User: The target is a DUF4919 domain-containing protein from Actinomycetes.

Target sequence: MSFDQSMETYALDPTPEHLEVLQRDIMALPDYDPLVQIAAVTTPLQQAGDHQGIVDALTSRMPGLFLAPGAHARLFRAYTELGDQAAADRERKFALLSMDAIRSSGTGEEEHPFRVLRVEDQYEVLAALGQHPSSQRTLSDERGDFDVHTVGEDREVWFELLWRERDRED

Starting nanobody, numbered sequentially: EVQLVESGGGLVQAGESLRLSCAASGSISNFLFIGWYRQPPGKQREGVAAIAKSGRTYYAESVKGRFAISKANAKNTVYLQMNSLRPEDTAVYYCKVNTFTAAYWGQGTQVTVSS

Co-folded model of the target and the binder:
């Protein structure tokens, strides 16, 4: 299934099965980068008030940033500042859909980790949960590949790294 | 689907100029981002220059002041003017366009700069 088809299918009917297909198609895109640093690219532009620069930086990386909640949220805010309400509304919808895709994939517990397409998406989820990570570790075993964040005295939030699971299955 | 065809590459001496063209099969006025990338021998592909839908241009530091990107919407063509060429500019040059849902690449054109 093409990315265009799986994106439209998931946006209209967000089931776990449609999400799995879309995530697979995203990871197959040439522009997909699980280590992308959206914050590093956009923070200087935000500090300069360069909203068009934010749009240009993020759209030059599409479609590979699709379902990155941090990218869609930043596009939403930038388009809002530029007065492009149609684009802003579209990006707000995708920001909500992107966050819901991750947050509905698990609870963040070891037995039910959140499932992510990108390292940076983890920090967007942690911020949305009001969690402040103090440390992290990477774990690989027969269950999969994970990043585990310490978020207080005795609490952890677990993320499964989907691009590494896909590589093992191939 | 959009097809992109690069042209204008070749063998030149250091200090000379070349102009690359990227002809699109459809209107370029609606593309979100149009860029030139290059792959030097034995290295990874790297960004060179880009022009956004807004008309704003972007350049890699290594080519600033020497290269200029432009577009001609009526001709559905993007240009890369390359001046003061150096041996390290030797690469296969690709054009790329982004829409919201797709990225399209050209086949590439070879640029070779001899000392």
């Amino acid at each position: 299934m093409s990315f265009d088809q799986s994106m439209e299918t998931y946006a209209l009917d967000p089931t776990p099965e449609h999400l799995e297909v879309l995530q697979r198609d995203i990871m197959a895109l040439p522009d997909y980068d699980p280590l992308v640093q959206i914050a590093a690219v956009t923070t200087p532009l935000q500090q300069a008030g360069d909203h068009q620069g934010i749009v240009d930086a993020l759209t030059s990386r599409m479609p590979g940033l699709f379902l990155a909640p941090g990218a869609h949220a930043r596009l939403f805010r930038a388009y809002t500042e530029l007065g492009d309400q149609a684009a802003a509304d579209r990006e707000r919808k995708f920001a909500l859909l992107s966050m819901d895709a991750i947050r509905s994939s698990g609870t963040g517990e070891e037995e039910h980790p959140f499932r992510v397409l990108r390292v940076e998406d983890q920090y967007e989820v942690l911020a949305a949960l009001g969690q402040h990570p103090s440390s992290q570790r990477t774990l690989s075993d027969e269950r999969g590949d994970f990043d585990v964040h310490t978020v207080g005295e005795d609490r952890e939030v677990w993320f499964e790294l989907l691009w590494r699971e896909r590589d093992r299955e191939d | 689907e959009v097809q992109l065809v690069e042209s204008g590459g070749g063998l030149v001496q250091a200090g000379e100029s070349l102009r690359l063209s990227c002809a699109a099969s459809g209107s370029i006025s609606n593309f979100l981002f149009i860029g030139w990338y290059r792959q030097p021998p034995g290295k990874q592909r790297e960004g060179v220059a880009a022009i956004a839908k807004s008309g704003r241009t972007y350049y890699a530091e290594s080519v600033k002041g020497r290269f200029a990107i432009s577009k001609a919407n009526a001709k559905n063509t993007v240009y890369l003017q390359m001046n003061s060429l150096r041996p390290e500019d030797t690469a296969v040059y690709y054009c790329k366009v982004n829409t919201f849902t797709a990225a399209y690449w050209g086949q590439g054109t070879q640029v070779t700069v001899s000392s």

All structures and binding outcomes here are computed by a model, and none is measured.

Describe the change in predicted affinity resulting from A103K.

Reply: Predicted affinity falls sharply. The binder's A103, in CDR3, only grazes target D31, M62 and P63, and with lysine the model finds no reliable pose. A long side chain probably lacks room here, despite the nearby acid.

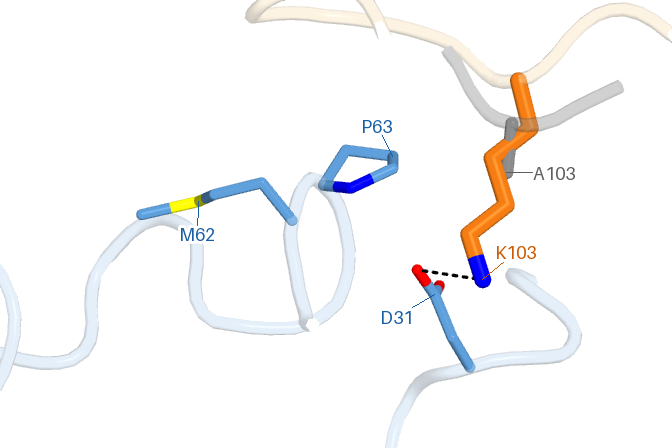
A103K beside D31, M62 and P63, with the old side chain gray, the new one orange and target residues blue. These views use one predicted model apiece and draw its polar contacts as dashes; the text follows the consensus of the predictions, so the two can differ.

User: Does F33Y do anything to binding at all?

Reply: Yes, it is predicted to weaken it. F33, in CDR1, rests against target D56 and S60, while the tyrosine variant cannot be placed confidently. The added hydroxyl may be hard to accommodate.

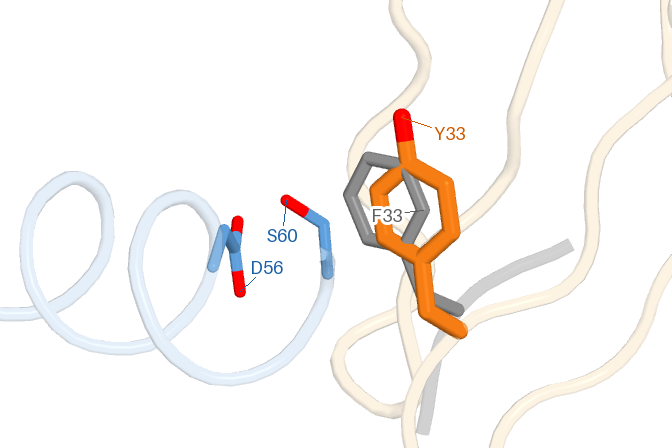
F33Y with target D56 and S60.

User: What consequence does L32I have for binding?

Reply: Predicted binding becomes weaker. L32, also in CDR1, lies against target T59, and isoleucine leaves the pose uncertain. Both are hydrophobic, so branching nearer the backbone may be the difficulty.

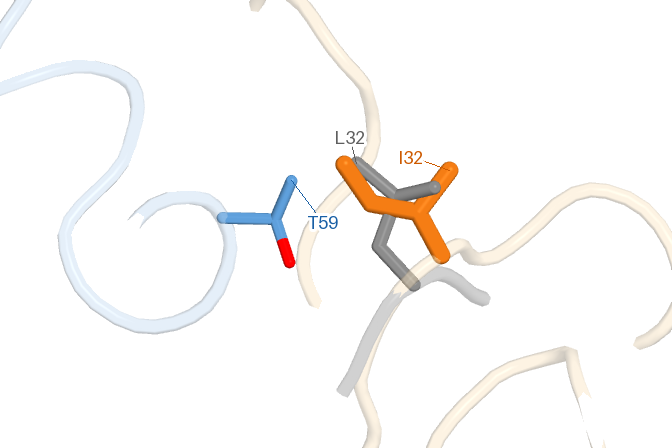
L32I with target T59.

User: How does predicted affinity change with S54P?

Reply: It drops steeply. S54, in CDR2, touches target Q52, and proline yields no dependable pose. Proline removes the hydroxyl and restricts the backbone, either of which could upset this loop.

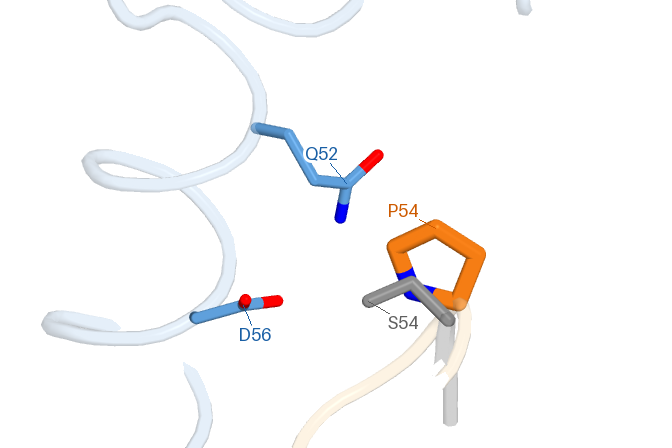
S54P overlaid on the baseline pose, with target Q52 and D56.

User: Does L32D affect binding?

Reply: Yes, it strengthens it in the model, and this variant becomes the baseline. Aspartate gives up leucine's contact with target T59 and has no steady partner. Elsewhere, the binder's K96 and N98 gain hydrogen bonds to the target backbone at S60 and T59 respectively, while F33 loses D56. The benefit seems indirect, perhaps from better seating of CDR3.

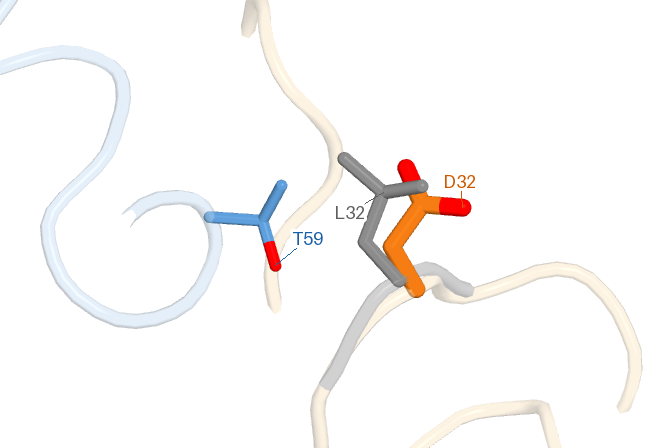
L32D with target T59.

User: What does N98M mean for binding?

Reply: Modelled binding becomes much weaker. N98, in CDR3, hydrogen bonds to the backbone of target T59, whereas methionine gives no trustworthy pose. Its longer, nonpolar side chain cannot replace the amide, which likely explains the loss.

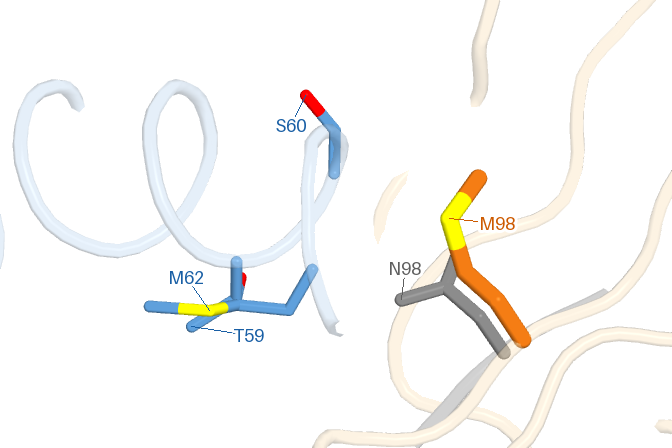
N98M with target T59, S60 and M62.

User: Describe the effect of F33G on predicted affinity.

Reply: Predicted affinity falls. The baseline's F33 leans on target S60, and glycine holds no lasting contact. Since tyrosine also does worse, the site appears to suit a plain aromatic ring.

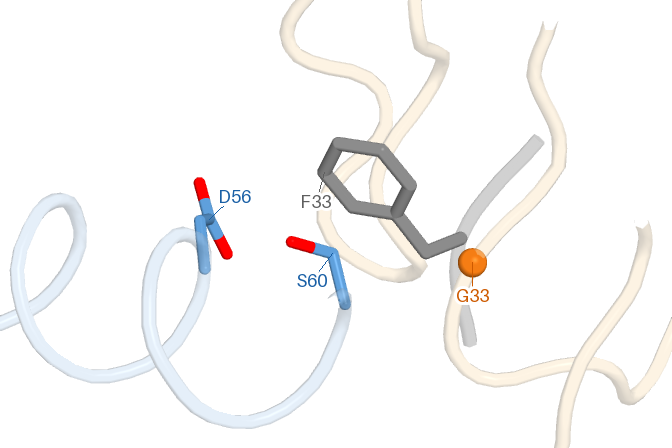
F33G with target D56 and S60.

User: Does K96T make any difference to binding?

Reply: Yes, it is expected to weaken it greatly. K96, in CDR3, forms a salt bridge with target D31 and a hydrogen bond to the S60 backbone. With threonine the pose is unresolved, plausibly because it has neither the charge nor the reach.

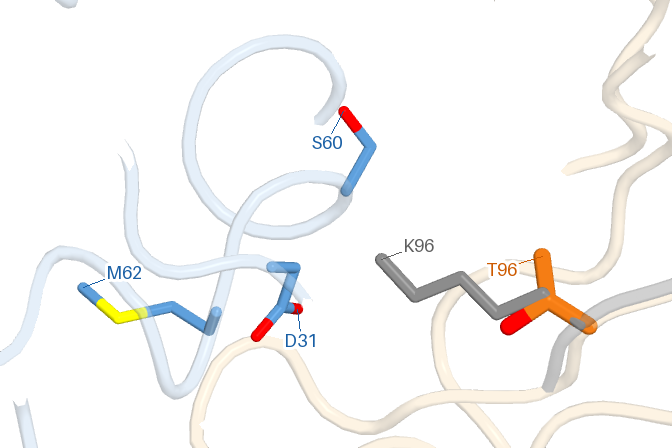
K96T overlaid on the baseline pose, with target D31, S60 and M62.

User: What consequence does A103Q have?

Reply: Predicted binding becomes weaker. Where alanine brushes target D31, M62 and P63, glutamine presses on D31, and the binder's N98 loses its hydrogen bond to the T59 backbone. The extra bulk may nudge CDR3 out of place.

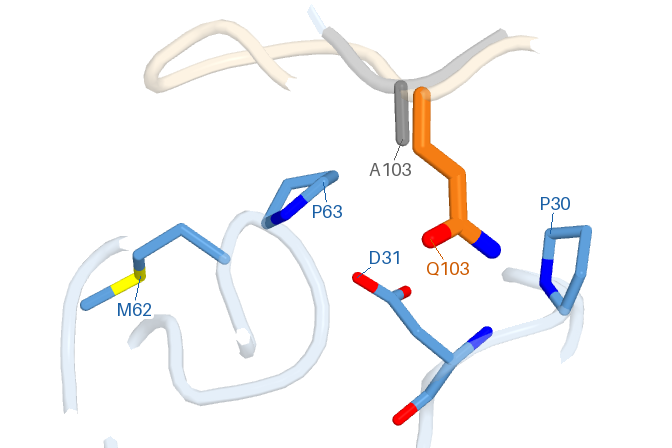
A103Q with target P30, D31, M62 and P63.

User: What happens to predicted affinity with A103I?

Reply: It falls a long way. Alanine's light contacts with target D31, M62 and P63 give way to an uncertain pose. Charged, polar and hydrophobic replacements all do worse here, which points to size as the problem.

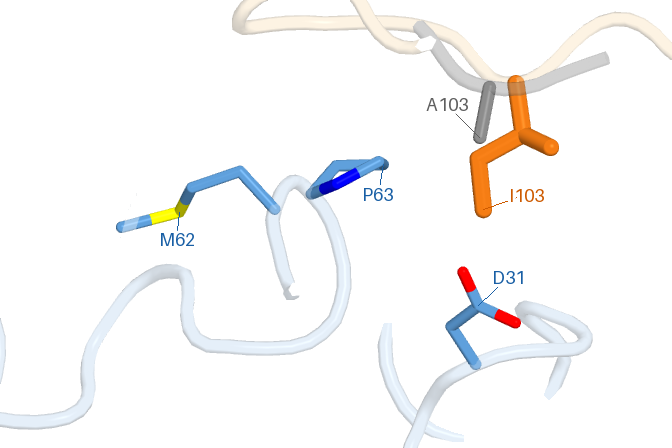
A103I with target D31, M62 and P63.

User: Does F100G do anything to binding?

Reply: Yes, the model has it weakening severely. In the baseline, F100 in CDR3 lies against target R90, and glycine leaves no convincing pose. Removing the side chain probably costs packing and loosens the loop.

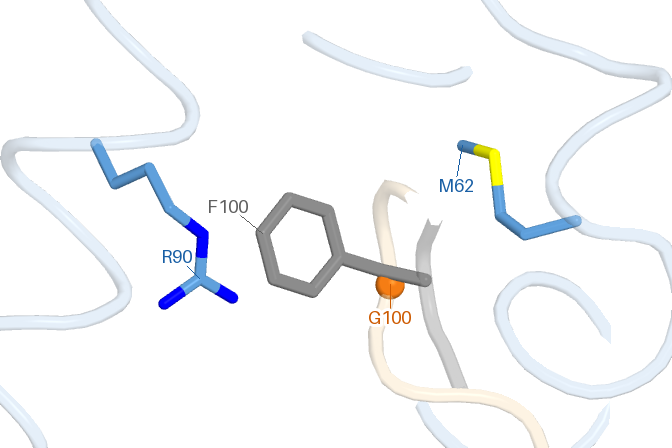
F100G with target M62 and R90.

User: What follows for binding from F100I?

Reply: Predicted binding becomes stronger, and F100I joins L32D in the baseline. Isoleucine trades the ring's contact with target R90 for T59, M62 and F94. The binder also gains contacts from D32 to T59, F33 to D56 and T101 to F66. A compact hydrophobic side chain seems to fit this largely nonpolar patch better than a ring does.

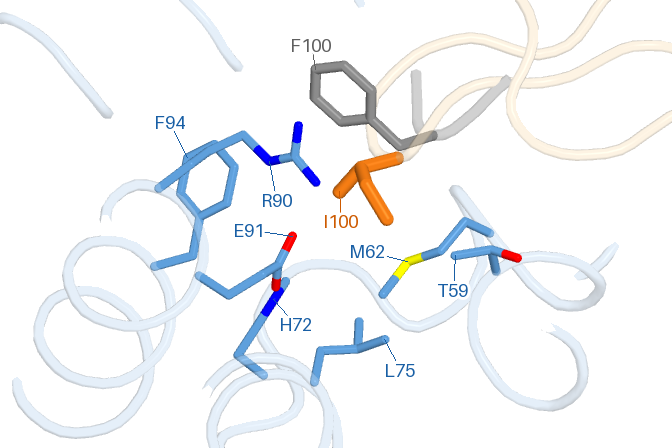
F100I with target T59, M62, H72, L75, R90, E91 and F94.

User: Describe the change in predicted affinity with T101S.

Reply: Predicted affinity declines. T101, in CDR3, sits against target M7 and F66, but serine keeps only M7, and the neighboring I100 loses target T59. Threonine's methyl group apparently helps fill this hydrophobic site.

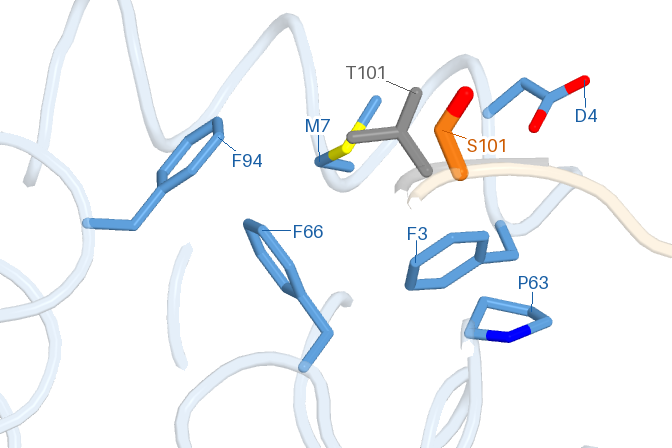
T101S with target F3, D4, M7, P63, F66 and F94.

User: Does T99V alter binding at all?

Reply: Yes, it is predicted to weaken it. T99, in CDR3, just skims target M62 and P63, and valine skims only M62. Such faint contacts do not explain the result, though the lost hydroxyl might help shape the loop.

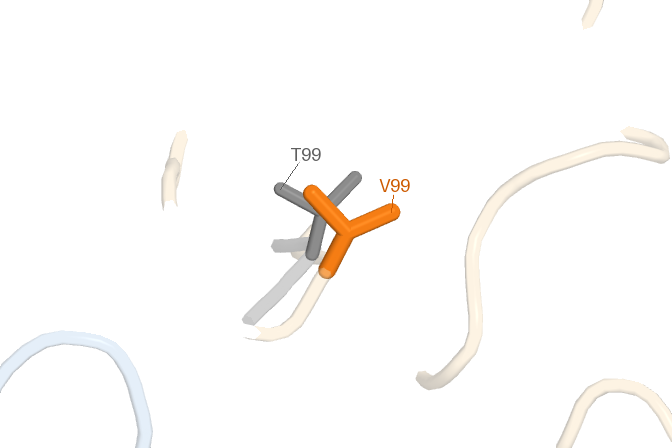
T99V, with no target residue close enough to be drawn.

User: What consequence does Y104F have for binding?

Reply: Essentially none; predicted binding is about the same, so the baseline keeps Y104. Neither residue at this CDR3 position contacts the target consistently, which suggests the hydroxyl contributes little.

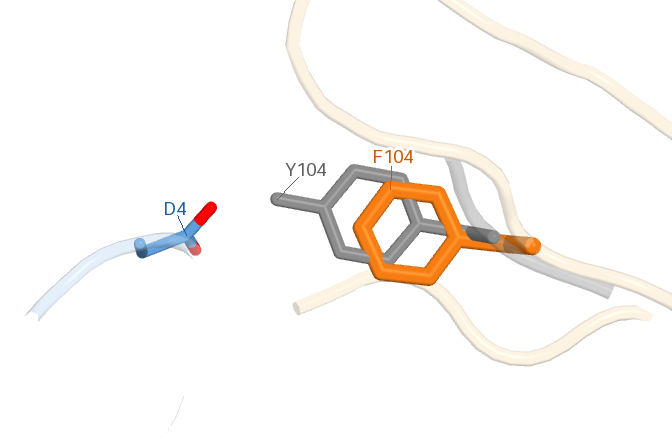
Y104F with target D4.

User: How does predicted affinity respond to K96G?

Reply: It falls heavily. Glycine removes the side chain that bridges to target D31 and hydrogen bonds to the S60 backbone, and no credible pose emerges. Together with K96T, this suggests that lysine is an anchor.

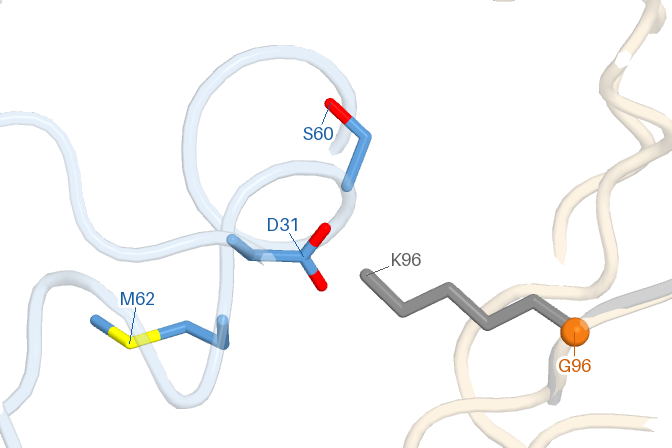
K96G overlaid on the baseline pose, with target D31, S60 and M62.

User: Does A52P change binding?

Reply: Yes, it strengthens it in the prediction, and A52P is carried forward. A52, in CDR2, hardly reaches target D56, while proline sits against it. The binder's S54 gains contact with Q52 and a hydrogen bond to D56, F33 shifts from D56 to T59, and I100 loses T59. Proline may hold CDR2 in a shape that suits this target helix.

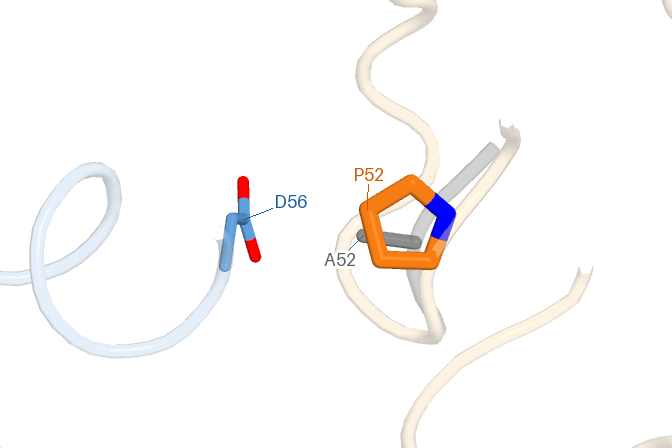
A52P with target D56.

User: Which design is best overall?

Reply: L32D/A52P/F100I, which is predicted to bind far better than the start, although its modelled interface is only moderately confident.

Its sequence is: EVQLVESGGGLVQAGESLRLSCAASGSISNFDFIGWYRQPPGKQREGVAAIPKSGRTYYAESVKGRFAISKANAKNTVYLQMNSLRPEDTAVYYCKVNTITAAYWGQGTQVTVSS

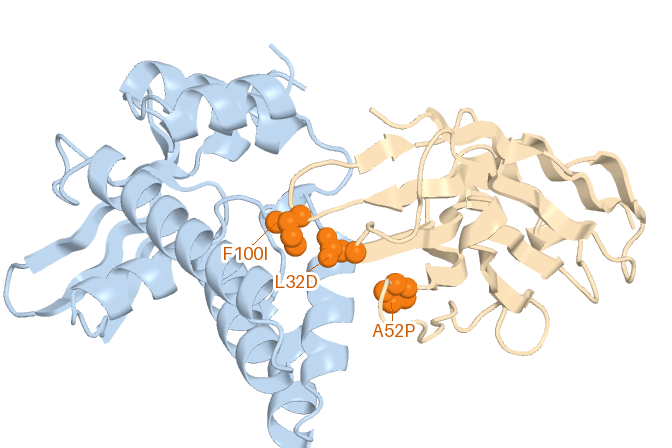
The whole final complex, with the target pale blue, the binder pale orange and side chains that differ from the start as orange spheres.

User: What does this target want from a binder?

Reply: The predictions favor a CDR3 that combines polar anchors with compact hydrophobic packing. Position 96 favors lysine, which in the final design pairs with target D31 and hydrogen bonds to the M62 backbone. Position 98 favors asparagine, bonding to the target backbone at T59 and M62. Isoleucine at 100 and threonine at 101 cover the target's nonpolar patch of M7, M62, F66 and F94, while a small alanine at 103 fits against P63.

Along the target helix bearing Q52, D56, T59 and S60, the model favors aspartate at binder position 32, phenylalanine at 33, proline at 52 and serine at 54. The binder's R56 forms a salt bridge with target D50, and its Y58 hydrogen bonds to target D56, though neither is tested by substitution.

The predictions argue against enlarging A103, replacing the polar groups of K96, N98 or T99, trimming T101, and using glycine at 33 or 100. Even the conservative L32I and F33Y do worse. Proline depends on placement, helping predicted binding at 52 and greatly harming it at 54.